Designing a minibinder against a nucleotidyltransferase family protein

The target is a nucleotidyltransferase family protein from Actinomycetota, or possibly one domain of it.

Target sequence: MRFLTDDFVEFIECCAARDVRFLIVGGYALAAHGYPRATKDLDVWLMIDPENAERVVRALDDFGMGSLGLTAEDFLDPDIVVQLGYPPTRIDLLTSISGVRFDECWSNRVLVDVGEMSVGFISAEDLISNKRAAGGRGTPSSTRVRSAKRPDG

The starting binder, 70 residues long: QEIVLDPEETERLFRRVLRAAGVSDEEFSFNDVSGLEGALKWKDGRPWLVVRYRDLKSGKSFINDAPLPQ

A model of the two together, with the target as the first chain:
């Protein structure tokens, strides 16, 4: 998966190592479906579940973010957004996205090789449903940072 | 370890973070949020700003963690 930076791959590895159930959504999911665009944020959609929430907290600690003081209860909140760092390496953790349900998107997920891992991405159809519900944007809207475009080289 | 900020200093420092992230005043307004809380934490020998707030338009709670610019 050549679109992902080392930081993103490392975060995904931390989640996988803790058996976190998650889906990649947003701009990198668009890229995986053949619609590359300049995107600087990795968008990670987390399943709301008590055991998964505990696993997320452990994965964050493994990644070096334990000092945030996040608890499992934070990841049971369907309305939380956690933003780590700055573009071009910002990671956004989401418990909900517009217009779609996690369990249905999980069933429809597309598996993409990322390093040595097989990682679930939102399907093209579910991503279209999400973007339509979000008004043409594929991420949380309220403080969504407009990413700087990646130069071609 | 952790330095809790008053609201004015939280807003001032978060504006620096938002600028470094390329967020315009049109994309984010402090008038659209409630419960703004901020703290500085030292990590890897540098200060990091942790900000929490609720976005009034979406109803979502945000936690932003980023190194202070510079």
């Amino acid at each position: 998966m050549r679109f992902l930076t080392d930081d993103f791959v490392e975060f995904i590895e931390c989640c996988a190592a803790r058996d976190v159930r998650f889906l990649i959504v947003g701009g990198y999911a668009l890229a995986a479906h053949g619609y590359p665009r300049a995107t600087k944020d990795l968008d990670v959609w987390l399943m709301i579940d008590p055991e998964n929430a505990e696993r997320v907290v452990r994965a964050l600690d493994d990644f070096g973010m334990g000092s945030l003081g996040l608890t499992a209860e934070d990841f049971l909140d369907p309305d939380i957004v956690v933003q780590l760092g700055y573009p071009p390496t910002r990671i956004d953790l989401l418990t909900s996205i517009s217009g779609v349900r996690f369990d249905e998107c999980w069933s429809n997920r597309v598996l993409v090789d990322v390093g040595e891992m097989s990682v679930g991405f939102i399907s093209a159809e579910d991503l279209i449903s999400n973007k339509r519900a979000a008004g043409g944007r594929g991420t949380p809207s309220s403080t969504r940072v407009r990413s700087a475009k990646r130069p071609d080289g | 370890q952790e330095i809790v900020l008053d609201p004015e200093e939280t807003e001032r420092l978060f504006r620096r973070v938002l600028r470094a992230a390329g967020v315009s005043d049109e994309e984010f307004s402090f008038n659209d949020v409630s419960g703004l809380e901020g703290a500085l934490k030292w990590k890897d020998g540098r200060p990091w700003l942790v900000v929490r707030y609720r976005d009034l338009k979406s109803g979502k709670s945000f936690i932003n963690d980023a190194p202070l610019p510079q």

The site centers on a target strand, Ile80 to Leu84, with nearby loops carrying Leu68 and Tyr86. The binder's fourth strand pairs with that strand, while its first helix rests against the target's Tyr86. Every structure and binding outcome here is computed rather than measured. Each variant is made from, and compared with, the best design so far, called the incumbent.

What happens with S58D+I63Y? The binder's loop residue Ser58 has no lasting contact, while Ile63, in the fourth strand, nestles against target Leu70, Ile80 and Val82. Predicted affinity is about the same, and the starting design remains the incumbent. Asp58 stays unengaged. In a shifted pose, Tyr63 keeps the strand pairing, leaves target Ile80 and hydrogen-bonds to the backbone of target Ser67, so an aromatic ring apparently can be accommodated.

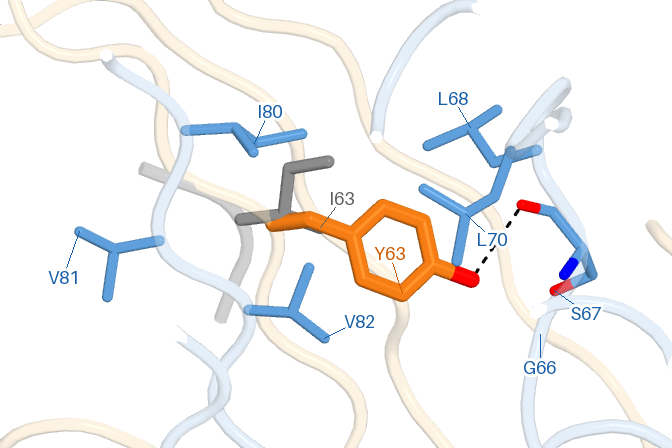
I63Y near target Ser67, Leu70, Ile80 and Val82, with the old side chain gray, the new one orange and target residues blue. Only one of the repeated predictions is pictured each time, with dashes for its possible hydrogen bonds; the description keeps to bonds found in a majority of the models.

How does E27V+K41S fare? The binder's Glu27, in a loop, touches target Arg146, and its Lys41, in the second strand, hydrogen-bonds to the backbone of target Ser67. The pair is predicted to be harmless but brings no gain, and is not kept. Val27 loses its contact and Ser41 only grazes its partner, while binder Trp48 picks up target Met65. Neither original contact seems essential.

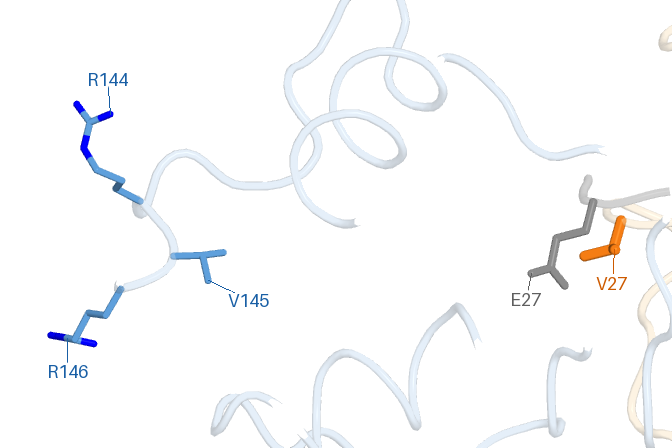
E27V beside target Arg144, Val145 and Arg146.

What about K43L+K60N? In the binder's second strand, Lys43 brushes target Gly64, Met65 and Ser67; in its fourth, Lys60 lies against target Asp79 and hydrogen-bonds to Ser96. The calculation strongly disfavors this variant and cannot place it reliably. Losing a positive charge beside the target's aspartate may matter, though either swap could be responsible.

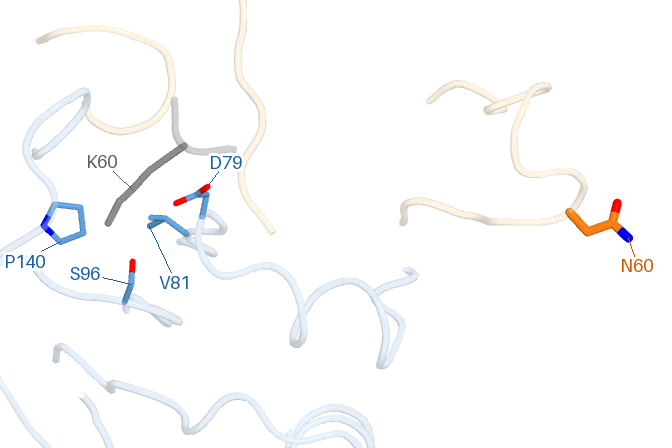
K60N laid onto the earlier design's pose, near target Asp79, Val81 and Ser96.

What do two tyrosines do in F28Y+K41Y? The binder's loop residue Phe28 has no regular partner, and Lys41 bonds to the backbone of target Ser67. The modelled interface is about as good as before, so the incumbent stands. Tyr28 remains free, and Tyr41 leans on target Leu68, perhaps trading a hydrogen bond for nonpolar contact of similar worth.

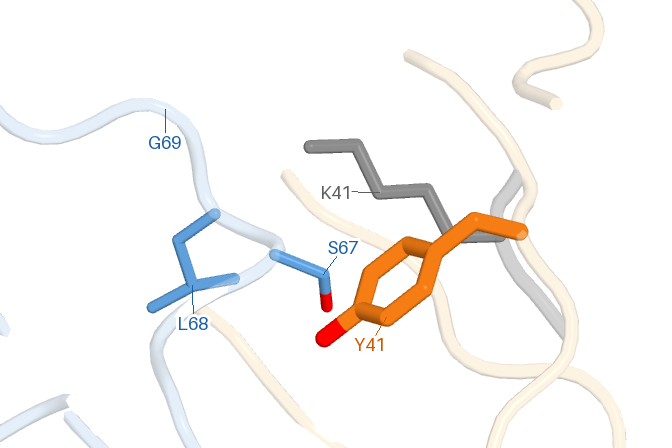
K41Y beside target Ser67, Leu68 and Gly69.

Which way does A21K+N64H go? Ala21, in the binder's first helix, touches target Tyr86, and Asn64, in its fourth strand, hydrogen-bonds to target Gln83. Predicted affinity is much lower. Both new residues contact Tyr86, but the pose moves, the hydrogen bond disappears, and binder Phe62 and Asp65 lose their packing against target Gln83 and Leu68, respectively. Lys21 also sits near target Arg90, so charge repulsion may add to these losses.

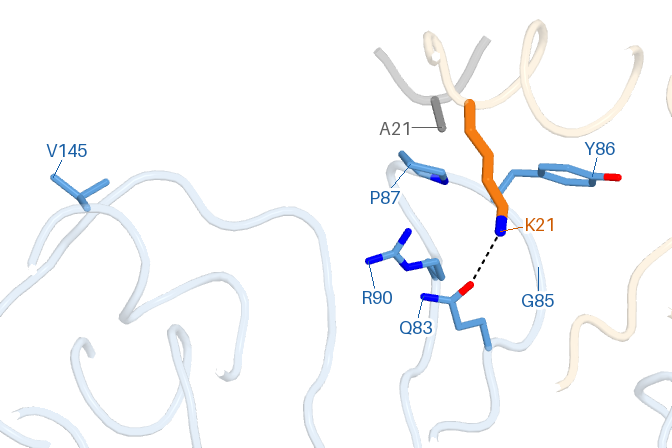
A21K near target Tyr86, Pro87 and Arg90.

And K41L+A66G? Binder Lys41 bonds to target Ser67, while Ala66, in the fourth strand, fits against target Gly85 and Tyr86. This variant is predicted to impair binding. Leu41 meets target Leu68 and the new glycine makes a backbone hydrogen bond to Tyr86, but the binder shifts: its Ala21 leaves Tyr86, its Pro67 loses a hydrogen bond there, and its Val50 leaves Leu68. Glycine lacks alanine's methyl group and is more flexible, which could loosen this end of the strand.

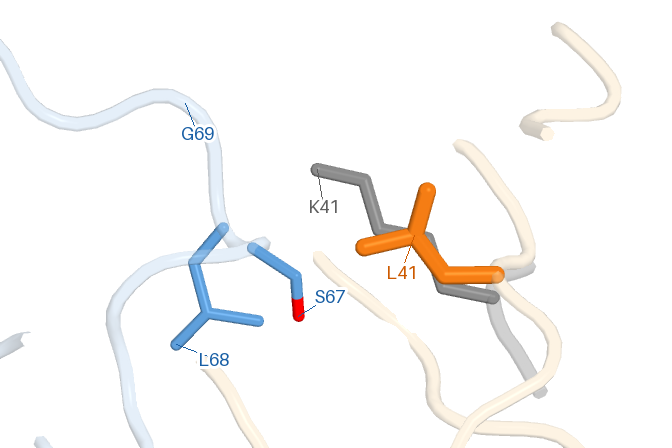
K41L beside target Ser67, Leu68 and Gly69.

What follows from S61I+F62S, in the fourth strand? The backbone of binder Ser61 pairs with target Asp79 and Val81, and the Phe62 ring covers target Val81 and Gln83. The modelled interface deteriorates sharply, leaving no dependable pose. Strand pairing may need the support of a large side chain across it, although the two swaps cannot be judged separately.

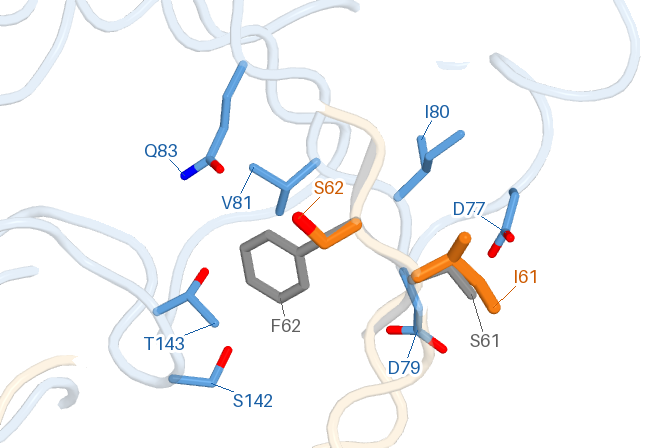
S61I+F62S laid onto the earlier design's pose, near target Asp79, Val81 and Gln83.

How about A21V+A66D? Both binder alanines touch target Tyr86, and Ala66 also meets target Gly85. The pair is predicted to be very harmful. Val21 reaches target Tyr86 and Pro87, but Asp66 makes only glancing contact, and binder Val17 and Ala20 come away from Tyr86 as the Pro67 hydrogen bond breaks. Added bulk or charge probably disturbs the close fit around that ring.

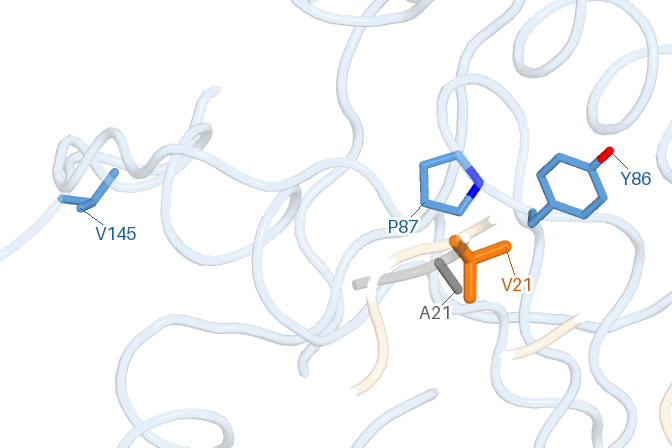
A21V near target Tyr86, Pro87 and Val145.

What comes of V23M+V50I? The binder's loop residue Val23 touches target Val145, and Val50, in its third strand, touches target Leu68. The calculation has no clear preference, and the incumbent stays. Met23 holds no stable contact, Ile50 still meets Leu68, and binder Trp48 gains target Met65. Isoleucine seems to do the same nonpolar job as valine.

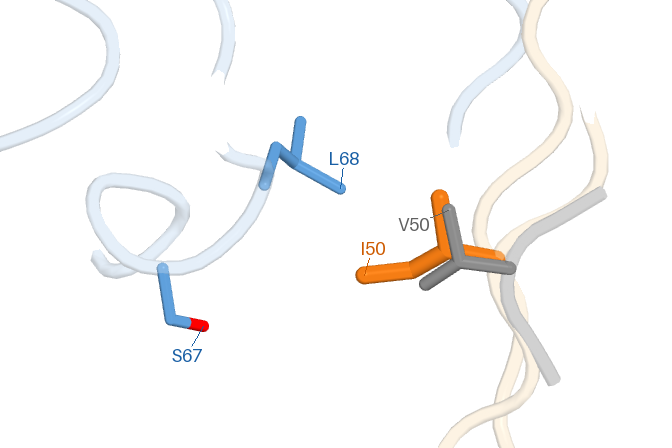
V50I beside target Ser67 and Leu68.

Where does A20Y+S61T lead? Ala20, in the binder's first helix, rests on target Tyr86, and binder Ser61 pairs with the backbone of target Asp79 and Val81. The variant is predicted to improve binding and becomes the incumbent, carrying both swaps forward. The new residues keep those contacts, and binder Trp48 settles against target Met65. Tyrosine may offer Tyr86 more surface, and threonine generally suits strands, so either could contribute.

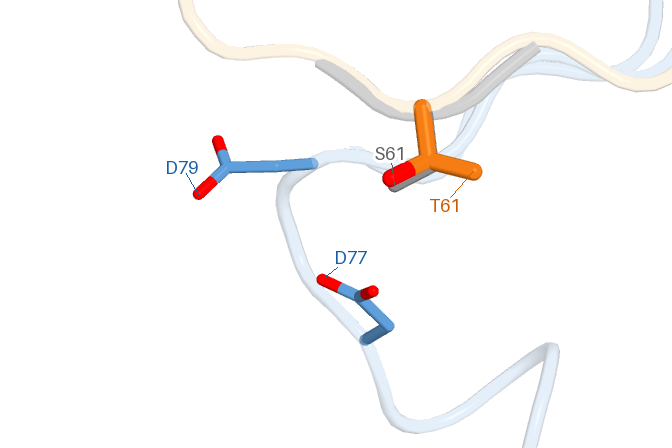
S61T near target Asp77 and Asp79.

What is the effect of R52S+F62E? Arg52, in the binder's third strand, forms a salt bridge with target Asp74, and Phe62 covers target Val81 and Gln83. Predicted affinity is far lower, and no trustworthy pose emerges. Serine cannot make the salt bridge, and glutamate is a poor cover for valine; either loss is a plausible cause.

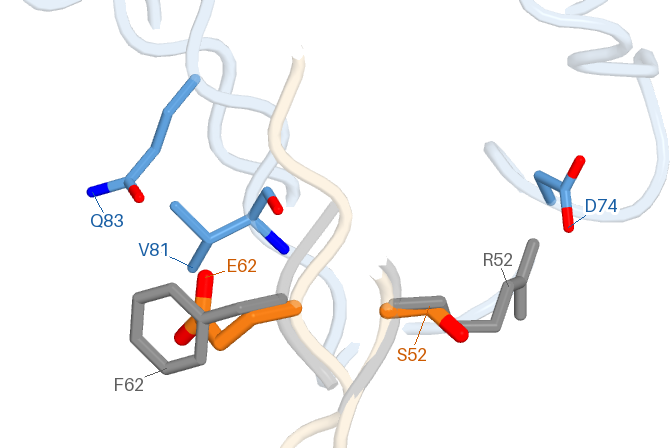
R52S+F62E laid onto the earlier design's pose, near target Asp74, Val81 and Gln83.

How does the calculation treat V17L+A66P? Val17, in the binder's first helix, touches target Tyr86, and binder Ala66 touches target Gly85 and Tyr86. It heavily disfavors the variant. Both replacements still meet Tyr86, but the pose changes, binder Tyr20 leaves that ring, and binder Asp65 loses its backbone bond to Gly85. New contacts from binder Lys41 to target Leu68 and binder Lys60 to target Ser96 evidently do not compensate. Proline's constrained backbone may distort the strand.

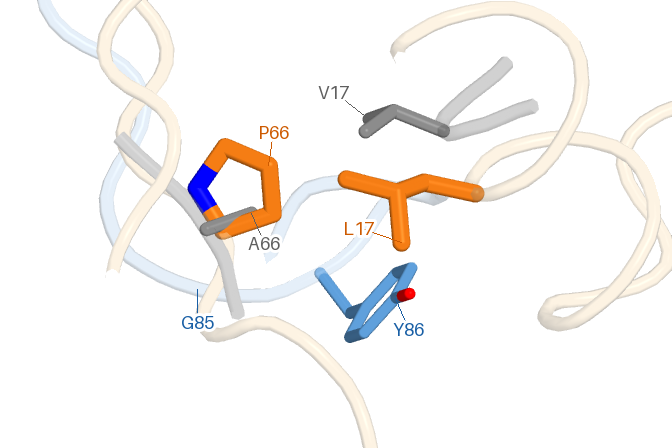
V17L+A66P beside target Gly85 and Tyr86.

What should we expect of T61S+I63D? Both binder positions pair with the target's backbone, and Ile63 also sits among target Leu70, Ile80 and Val82. The swaps are predicted to impair binding severely, and the binder's placement becomes uncertain. Serine was tolerated at 61 in the starting design, so the likelier explanation is the cost of putting a charge into a nonpolar patch.

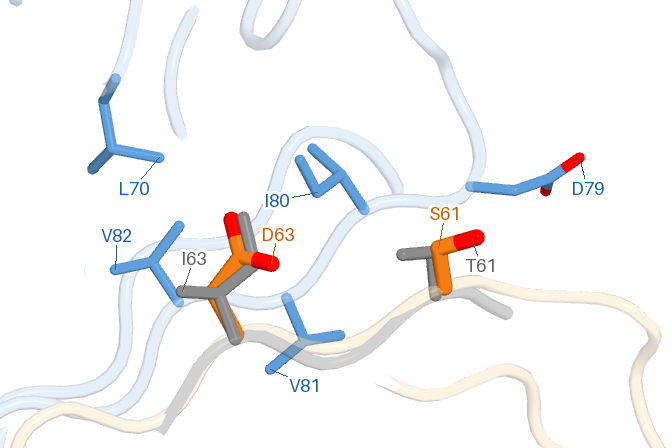
T61S+I63D laid onto the earlier design's pose, near target Leu70, Asp79, Ile80 and Val82.

And W48E+F62Y? Trp48, in the binder's third strand, lies on target Met65, and Phe62 on target Val81 and Gln83. The combination is predicted to be roughly neutral and is not adopted. Glu48 makes no persistent contact, while Tyr62 covers the same residues as phenylalanine. Keeping a ring at 62 seems sufficient, and the tryptophan contact may be dispensable, unless the two effects cancel.

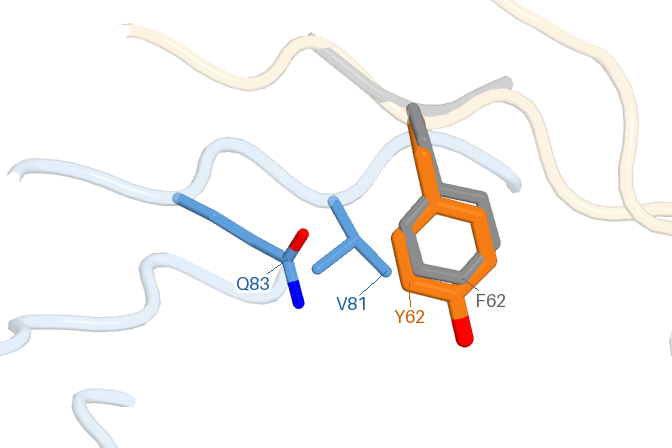
F62Y against target Val81 and Gln83.

What happens with K60E+A66R? Binder Lys60 lies against target Asp79, and binder Ala66 against target Gly85 and Tyr86. The modelled interface deteriorates greatly, with no reliable pose to inspect. Glutamate could repel the aspartate, and arginine may be too large for alanine's niche.

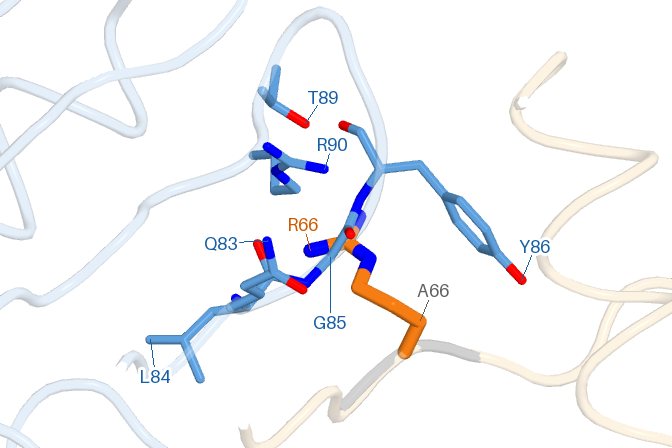
A66R laid onto the earlier design's pose, near target Gly85, Tyr86 and Arg90.

How does F62Y+D65A fare? Binder Phe62 covers target Val81 and Gln83, and Asp65, also in the fourth strand, pairs with the backbone of target Gln83 and Gly85. The calculation strongly favors this variant, which becomes the incumbent. Both positions keep their contacts, but the pose shifts and the binder's second strand engages further: Lys41 meets target Leu68, Trp42 makes a backbone hydrogen bond to target Ser67, and Lys43 meets target Met65. Removing a charge near the nonpolar Leu68 may allow this closer fit. That would agree with F62Y bringing no gain alongside W48E, but D65A is never tested alone.

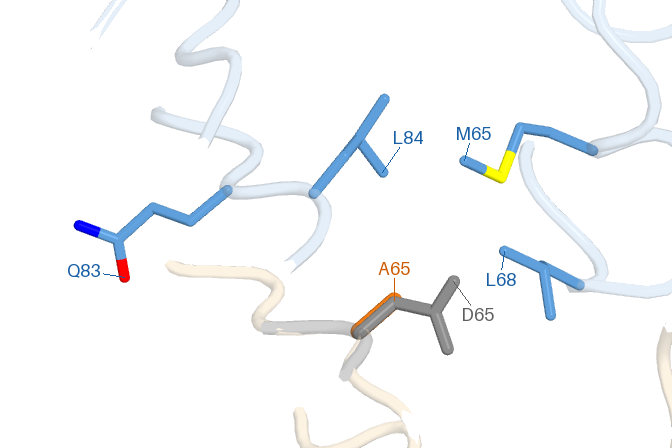
D65A near target Met65, Leu68, Gln83 and Leu84.

The best design overall therefore carries A20Y+S61T+F62Y+D65A. Its interface is modelled with confidence, and its predicted affinity is much higher than that of the starting design.

Final sequence: QEIVLDPEETERLFRRVLRYAGVSDEEFSFNDVSGLEGALKWKDGRPWLVVRYRDLKSGKTYINAAPLPQ

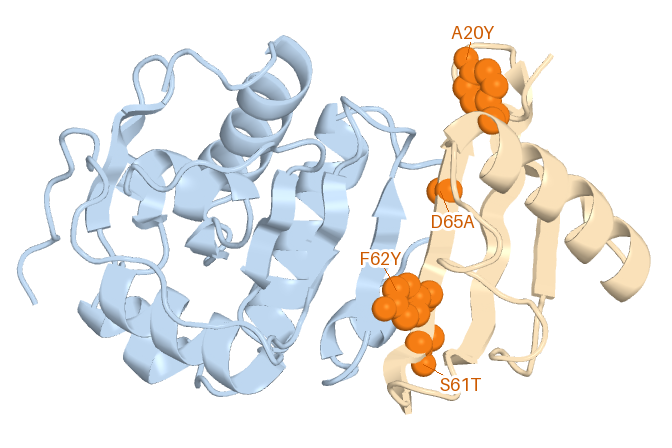
The whole final complex, with the target pale blue, the binder pale orange and side chains that differ from the start as orange spheres.

What, then, does this target want? The predictions favor a binder strand whose positions 61, 63 and 65 pair with the target's backbone from Asp79 to Gly85. Along it they favor threonine or serine at 61, an aromatic ring at 62, a large, mostly nonpolar side chain at 63, and alanine at 65 and 66. Binder Val17, Tyr20, Ala21 and Pro67 gather around target Tyr86, while positions 41, 43, 48 and 50 meet the target loop bearing Met65 and Leu68, with some latitude at 41, 48 and 50. The favored design also keeps binder Arg52 and Lys60 beside target Asp74 and Asp79, and binder Asn64 bonded to target Gln83.

Because the swaps come in pairs, the warnings are inferences. The predictions disfavor variants that remove the ring at 62, put a charge at 63, strip the positive charges facing the target's aspartates, enlarge Ala21, or replace Ala66 with glycine, proline or a charged residue.